# Designing a minibinder against Giardia cathepsin B-like CP1

An aspartate closes the sequence of our target, cathepsin B-like CP1 from Giardia intestinalis, placing negative charge beside a surface of methionines and tyrosines. We will follow a 78-residue helical minibinder at that site. Every structure and binding effect here was computed, and none was measured.

The target: MALSLLLAVVCAKPLVSRAELRRIQALNPPWKAGMPKRFENVTEDEFRSMLIRPDRLRARSGSLPPISITEVQELVDPIPPQFDFRDEYPQCVKPALDQGSCGSCWAFSAIGVFGDRRCAMGIDKEAVSYSQQHLISCSLENFGCDGGDFQPTWSFLTFTGATTAECVKYVDYGHTVASPCPAVCDDGSPIQLYKAHGYGQVSKSVPAIMGMLVAGGPLQTMIVVYADLSYYESGVYKHTYGTINLGFHALEIVGYGTTDDGTDYWIIKNSWGPDWGENGYFRIVRGVNECRIEDEIYAVYLD

The starting binder: MTLREQFAEQYRILRHQTRTLDANVKPGDLEAKGYIRRAKVHYIFAKVAFRGGYDDEVAFNLAMVKKNVAKAQEAMAK

Computed backbone of the complex, before any changes:
Amino acid sequence: MALSLLLAVVCAKPLVSRAELRRIQALNPPWKAGMPKRFENVTEDEFRSMLIRPDRLRARSGSLPPISITEVQELVDPIPPQFDFRDEYPQCVKPALDQGSCGSCWAFSAIGVFGDRRCAMGIDKEAVSYSQQHLISCSLENFGCDGGDFQPTWSFLTFTGATTAECVKYVDYGHTVASPCPAVCDDGSPIQLYKAHGYGQVSKSVPAIMGMLVAGGPLQTMIVVYADLSYYESGVYKHTYGTINLGFHALEIVGYGTTDDGTDYWIIKNSWGPDWGENGYFRIVRGVNECRIEDEIYAVYLD
Amino acid sequence: MTLREQFAEQYRILRHQTRTLDANVKPGDLEAKGYIRRAKVHYIFAKVAFRGGYDDEVAFNLAMVKKNVAKAQEAMAK
């Protein structure tokens, strides 16, 4: 019993507080701020561990030029005023997942895009959940629970592939260090791998991104995270308050639209659980590179 | 004909075929919609590769457009 003594000397700072919530609300943002249950027991340090550290991002030189509006508009013309993958492909929609304390959003968003596009393209006859865990654990050019980046992620999915979530279940929701790369499925059977067949960047062009969503389905992006996002409940997010230390967060763009009062938005699938935001999704202002969401967008083809 | 001119002719034909299939596919025909979506994505990547001067990527993606157009036509004929 001698080692059960714990000093309650260091109390980690809570991520969310009523005082900060009131400061956010006083700025009258265009979105509803509250105290989401998802973060009521999360510290600032735990939240930062969920994000990608800037030093985990690497410059990459691409071989293909970015997809531009000129290519896209040849097949998507006119670009519709709204698109929601959930409405277009309801048979492909799966619940938003929760990455937990592991900084694995790069894997959750990439696997989400991969699976959603396979379903929408009829490659999978029904919706299949693919394994974030296999990608997190086995992609040596990424950093597991410390983050990852577009190029090494899509390279892994192209040359190695993904297995199913049934084969390798997510186990790092309570970890900050990725679990080892498994050699077999959880039940001991051989791992079967499914590959992407190519990928490319969409140009920093709002119409090109919108058109690619319509033509090919969901896309992967990354944002800069500010602390006020942790208070998000509903509406169209716009960075309003706070200067938390910058981290990056990888996400799946699933659509776009305009509110009744004329605000353009993206529809984003997050990996903070179904109880955060709008059933695990959020909307964010479109057209002004809000939180850098329009900076780097990745499209994939699967056959 | 130059290789660039051959690609341009294939683009024109495959664009027309893909747009026609997209305009006529029934909303509930998920099989055909899947092939049409694949054709669209391959067409877009072919055009990007053409702009970048990557002839092998152009040829690959145009072949995939043609394959998926044919499969969409077959699915819609059922």

Each round mutated the working design, the best binder so far, and was compared with it. Mutated residues are always the binder's, and the partners they touch are the target's.

1. We begin in helix 2 with isoleucine 44 to tyrosine. The isoleucine nestled against the target's Glu71, Val72 and Met212. The variant was predicted to bind far worse and was dropped. It could not be placed reliably on the target, perhaps because the ring was too bulky for this niche.

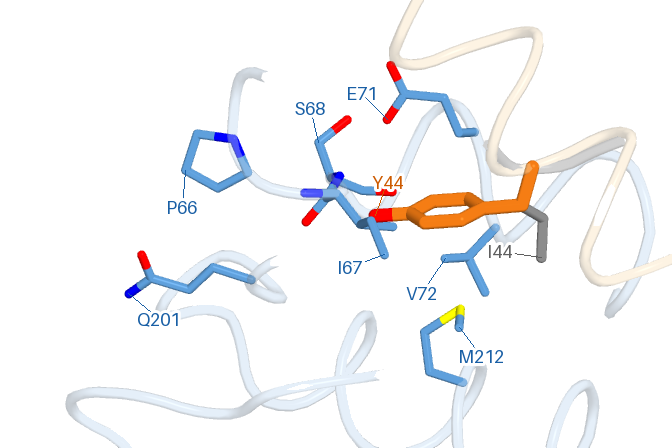
Isoleucine 44 (gray) to tyrosine (orange), overlaid on the earlier pose, with target residues including Glu71, Val72 and Met212 in blue. Only one of the repeated predictions is pictured each time, with dashes for its possible hydrogen bonds; the text follows the consensus of the predictions, so the two can differ.

2. Next came arginine 19 to glycine, in helix 1, where the arginine hydrogen-bonded to the backbone of target Glu74. Predicted binding was essentially unchanged, so arginine stayed. Glycine made no lasting contact, but new bonds from binder Arg38 and His42 to the target's terminal backbone may have compensated.

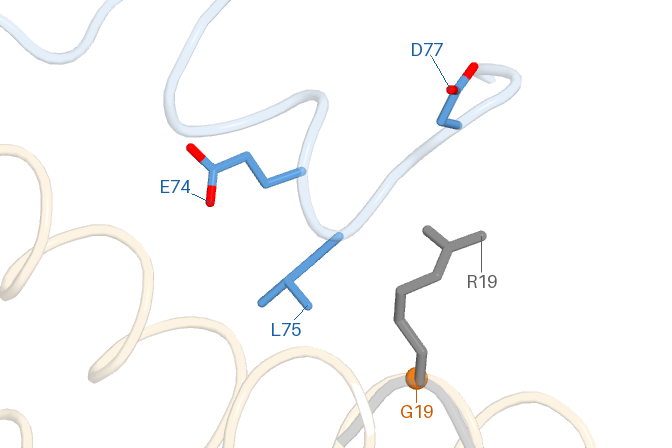
Arginine 19 to glycine, near target Glu74, Leu75 and Asp77.

3. This round paired isoleucine 44 to leucine, beside target Val72 and Met212, with asparagine 68 to glutamate in helix 3, where asparagine hydrogen-bonded to Asp303. The pair was predicted to diminish binding greatly and was discarded. Leucine met Ile67, Glu71 and Leu75, leaving Val72 and Met212, while glutamate only grazed Asp303. Altered shape, charge repulsion or both could be responsible.

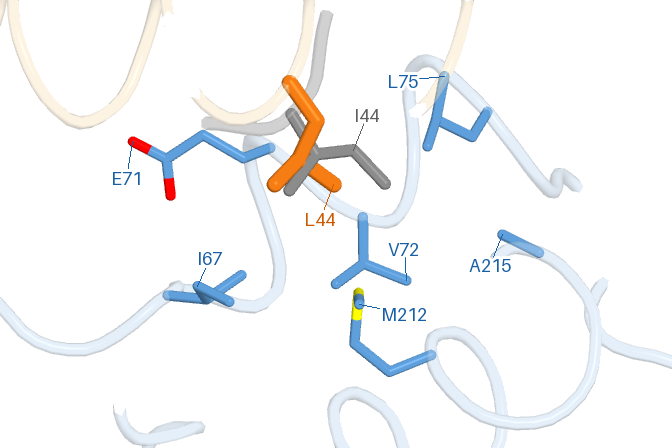
Isoleucine 44 to leucine, among target Ile67, Val72, Leu75 and Met212.

4. Arginine 37 to lysine changed a helix 2 residue that lay against target Ala120, Met121 and Gly216 and hydrogen-bonded to Tyr89 and the backbone of Val214 and Ala215. Lysine was predicted to bind much worse, and arginine remained. No dependable pose emerged, suggesting that positive charge alone could not replace arginine's broad, flat tip.

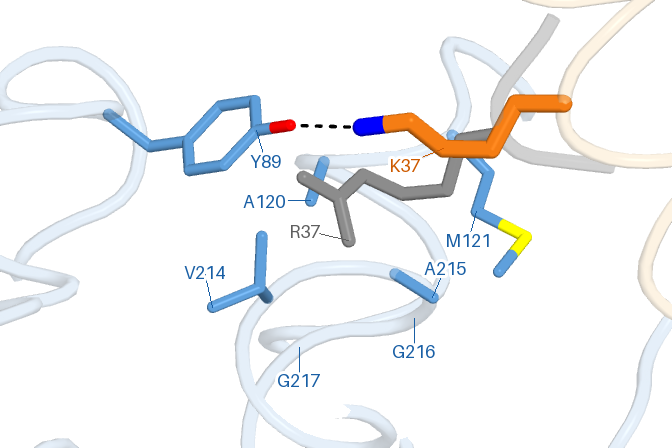
Arginine 37 to lysine, near target Tyr89, Val214 and Ala215.

5. Further along helix 2 came lysine 47 to leucine. The lysine touched target Glu71 and formed a salt bridge with Glu74. This variant was predicted to bind better and became the working design. Leucine rested against both glutamates, although binder Tyr43 lost its hydrogen bond to Glu74. Covering their carbon stems may have been worth more than lysine's salt bridge.

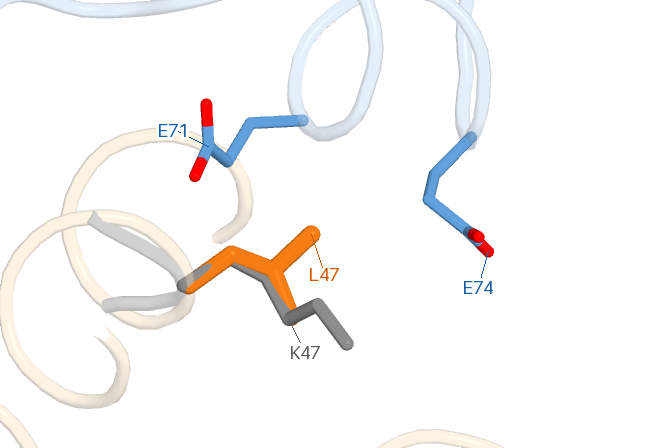
Lysine 47 to leucine, beside target Glu71 and Glu74.

6. Valine 41 to asparagine came with glutamate 57 to aspartate. The valine, in helix 2, contacted target Met121 and Tyr301; the glutamate, in helix 3, brushed Tyr301. Together they were predicted to diminish binding sharply, and neither was kept. Asparagine bonded to Arg117 but left Tyr301, as did binder His42, and aspartate found no steady partner. A polar amide probably suited this greasy patch poorly.

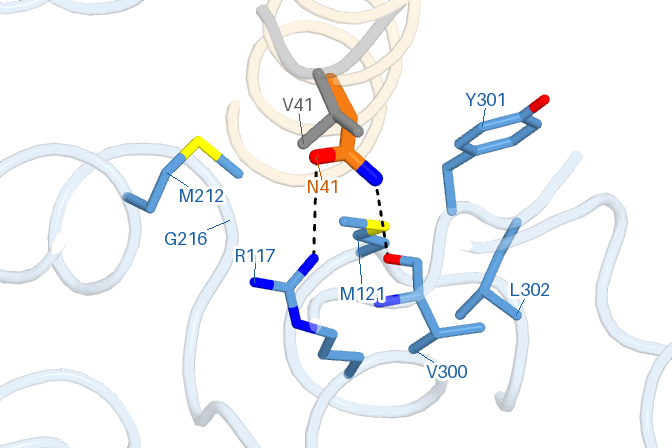
Valine 41 to asparagine, near target Arg117, Met121 and Tyr301.

7. At opposite ends of helix 2 came leucine 30 to phenylalanine and arginine 51 to glutamine. Leucine touched target Gln91; arginine lay on Pro65, bonded to the Pro66 backbone and salt-bridged Glu71. Predicted to bind worse, the variant was set aside. Phenylalanine added Tyr89 and Ala120, but glutamine held only a hydrogen bond to Glu71, a loss that likely outweighed the gain.

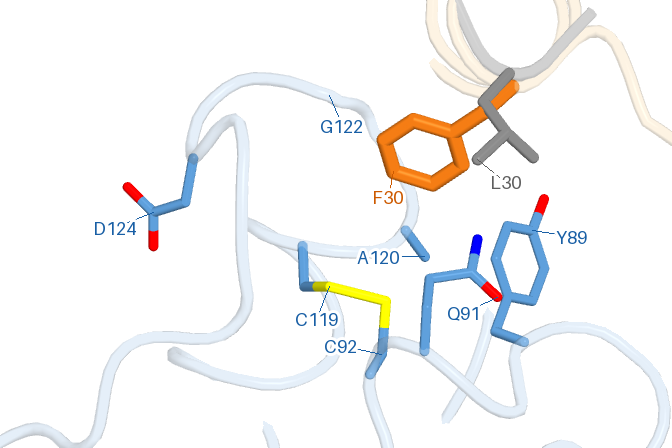
Leucine 30 to phenylalanine, near target Tyr89, Gln91 and Ala120.

8. Now consider leucine 47 to alanine with tyrosine 54 to histidine. Leucine covered target Glu71 and Glu74, while tyrosine, in a loop, touched Ser63 and Leu64 and bonded to the Ser63 backbone. The variant was predicted to bind about equally well and was not adopted. Histidine preserved the backbone bond. Alanine reached only Glu71, but binder Tyr43 regained its bond to Glu74, possibly evening things out.

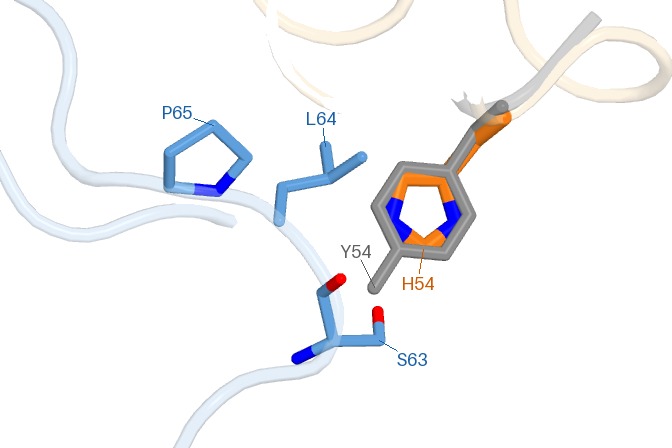
Tyrosine 54 to histidine, beside target Ser63, Leu64 and Pro65.

9. Arginine 51 to methionine and tyrosine 54 to methionine changed the residues bonded to the target backbone at Pro66 and Ser63. The combination was predicted to bind far worse and was rejected. Binder Met51 skimmed Pro65 and Glu71, and Met54 touched only Leu64. Losing both hydrogen bonds and the salt bridge probably loosened the hold on this target loop.

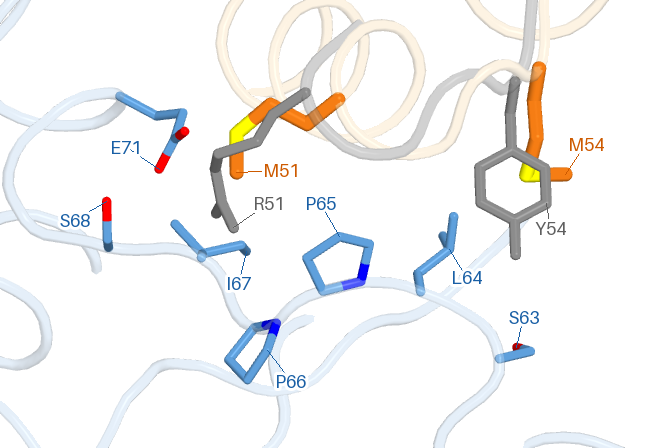
Arginine 51 and tyrosine 54 to methionine, along target Ser63 to Ser68 and Glu71.

10. Isoleucine 44 to lysine accompanied methionine 64 to isoleucine. The original isoleucine sat against target Val72 and Met212, and the methionine, in helix 3, against Asp303. These mutations were predicted to diminish binding severely and were abandoned. The pose was uncertain, though a charge in the nonpolar niche is a plausible cause.

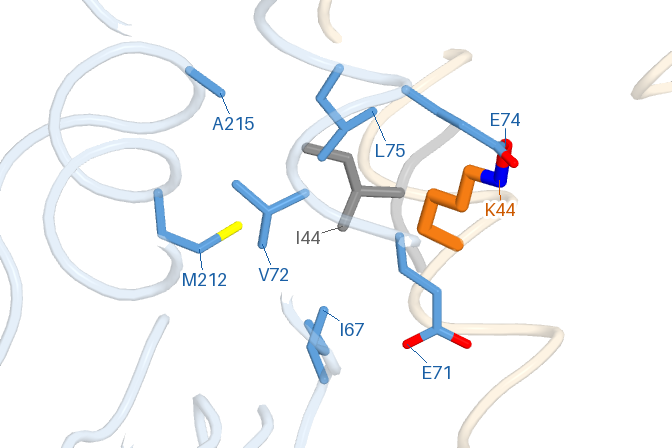
Isoleucine 44 to lysine, among target Val72, Leu75 and Met212.

11. Then came arginine 37 to glutamine and tyrosine 54 to phenylalanine, at residues hydrogen-bonded to target Tyr89 and Ser63 respectively. The result was predicted to bind much worse, leaving the working design unchanged. Glutamine kept the Tyr89 bond but lost Ala120 and Ala215; phenylalanine touched Leu64 and Pro65 without bonding to Ser63. Shorter reach or the missing hydroxyl could each have mattered.

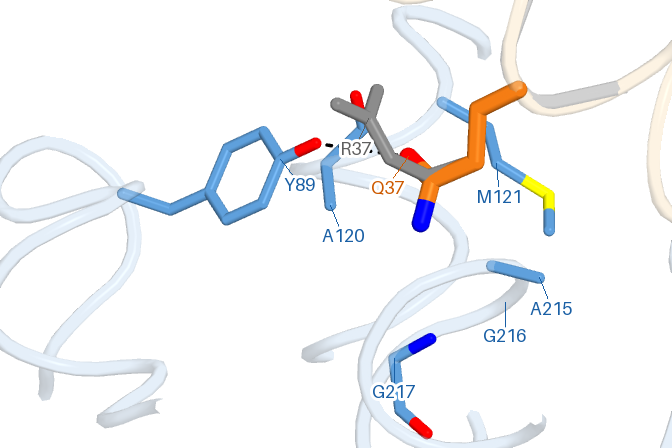
Arginine 37 to glutamine, near target Tyr89, Met121 and Gly216.

12. Arginine 51 to isoleucine was tried alone, at the contact with target Pro65, Pro66 and Glu71. It was predicted to diminish binding greatly, so arginine stayed. No trustworthy pose was found, presumably because a short hydrocarbon could supply neither the backbone bond nor the salt bridge.

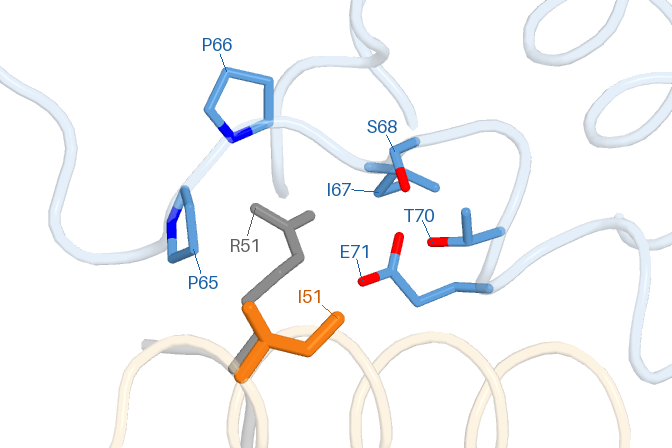
Arginine 51 to isoleucine, overlaid on the earlier pose near target Pro65, Pro66 and Glu71.

13. Arginine 51 to phenylalanine followed, with methionine 64 to lysine. The arginine bridged to target Glu71, and the methionine leaned on Asp303. This variant was predicted to bind far worse and was dropped. Without a reliable pose, contacts could not explain it, but the result matched the other replacements of binder Arg51.

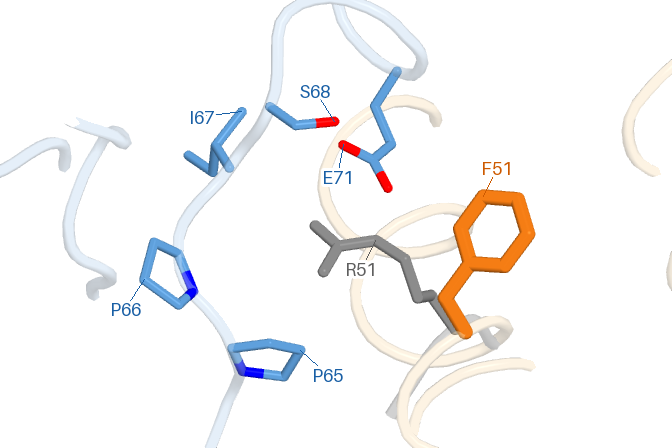
Arginine 51 to phenylalanine, overlaid on the earlier pose near target Pro65, Pro66 and Glu71.

14. Two neighbours changed together, arginine 37 to lysine and arginine 38 to serine. The first touched target Tyr89 and Ala215; the second bonded to the Met121 backbone and salt-bridged Asp303. The pair was predicted to diminish binding steeply and was not retained. Lysine made most of arginine's contacts, whereas serine scarcely reached its partners. The lost bridge may have hurt, but lysine alone had already been costly.

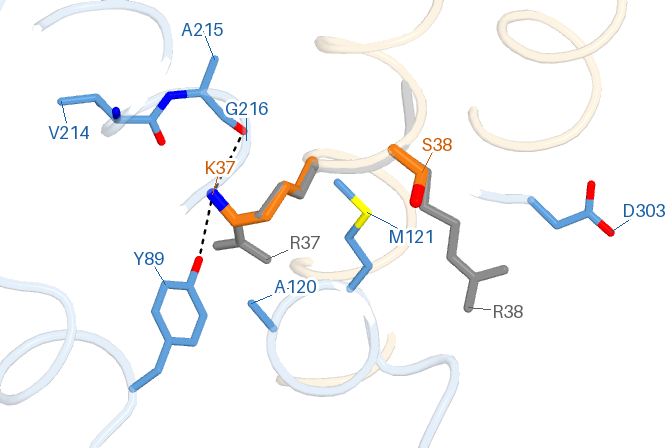
Arginine 37 to lysine and arginine 38 to serine, near target Tyr89, Met121 and Asp303.

15. Valine 48 to threonine was combined with methionine 64 to tyrosine. The valine, in helix 2, touched target Pro65, Ile67 and Glu71, and the methionine touched Asp303. The mutations were predicted to boost binding, and both were carried forward. Threonine kept valine's partners, tyrosine added His197, binder Phe60 met Tyr301, and binder Lys67 salt-bridged Asp303. Closer engagement of helix 3 may explain the gain, though neither mutation was tested alone.

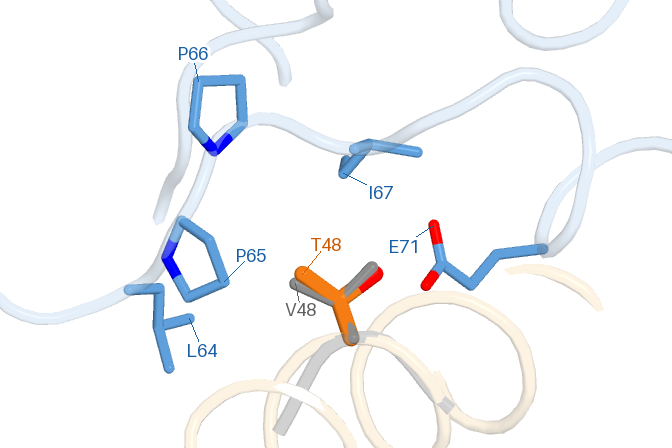
Valine 48 to threonine, beside target Pro65, Ile67 and Glu71.

16. Valine 41 to phenylalanine arrived with phenylalanine 60 to asparagine. Both old residues touched target Tyr301, with valine also on Met121 and phenylalanine on His197. The variant was predicted to bind much worse and was discarded. The new ring faced Met212, Ala215 and Gly216 instead, and asparagine made no stable contact. Uncovering Tyr301 was a likely cost.

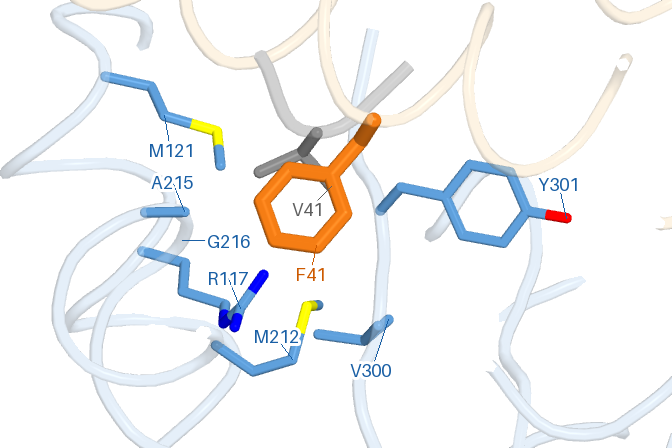
Valine 41 to phenylalanine, among target Met121, Met212 and Tyr301.

17. In helix 2, lysine 40 to methionine joined leucine 47 to arginine. Lysine touched target Leu75, and leucine touched Glu71 and Glu74. The pair was predicted to boost binding and was kept. Methionine contacted Leu75 and Ala215, while arginine covered both glutamates and salt-bridged Glu74. Either could have helped, even as binder Arg37 lost Tyr89 and Ala120.

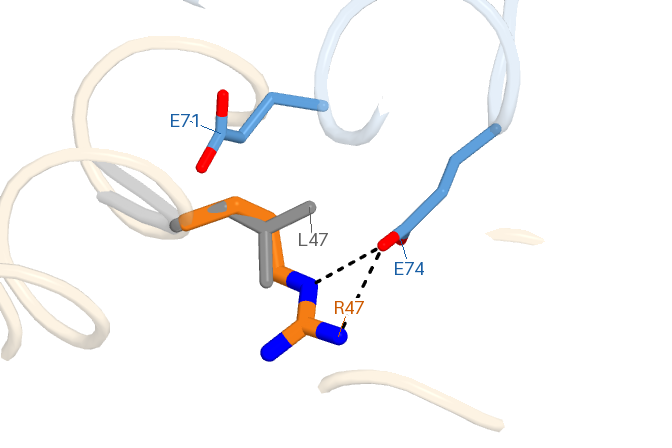
Leucine 47 to arginine, beside target Glu71 and Glu74.

That variant was the best overall, predicted to bind far better than the start. It carried lysine 40 to methionine, lysine 47 to arginine, valine 48 to threonine and methionine 64 to tyrosine.

Its sequence: MTLREQFAEQYRILRHQTRTLDANVKPGDLEAKGYIRRAMVHYIFARTAFRGGYDDEVAFNLAYVKKNVAKAQEAMAK

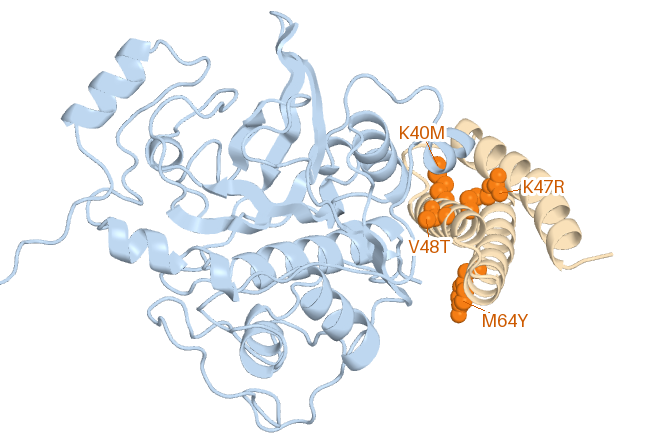
The final complex, with the target pale blue, the binder pale orange and side chains that differ from the start as orange spheres.

So what does this target want? The predictions favored a nonpolar centre on binder helix 2: Val41 against target Met121 and Tyr301, Ile44 against Val72 and Met212, and the untested Phe45 against Tyr199 and its neighbours. Around it they favored binder arginines, at 37 and 51 for backbone hydrogen bonds, and at 38, 47 and 51 for the target's Asp303, Glu74 and Glu71, although leucine also served at 47. A hydrogen-bonding ring appeared to suit binder position 54, while Met40, Thr48 and Tyr64 were supported only as parts of pairs. The predictions argued against reshaping binder residues 41 and 44 or making them polar, and against replacing Arg37, even with lysine, or Arg51.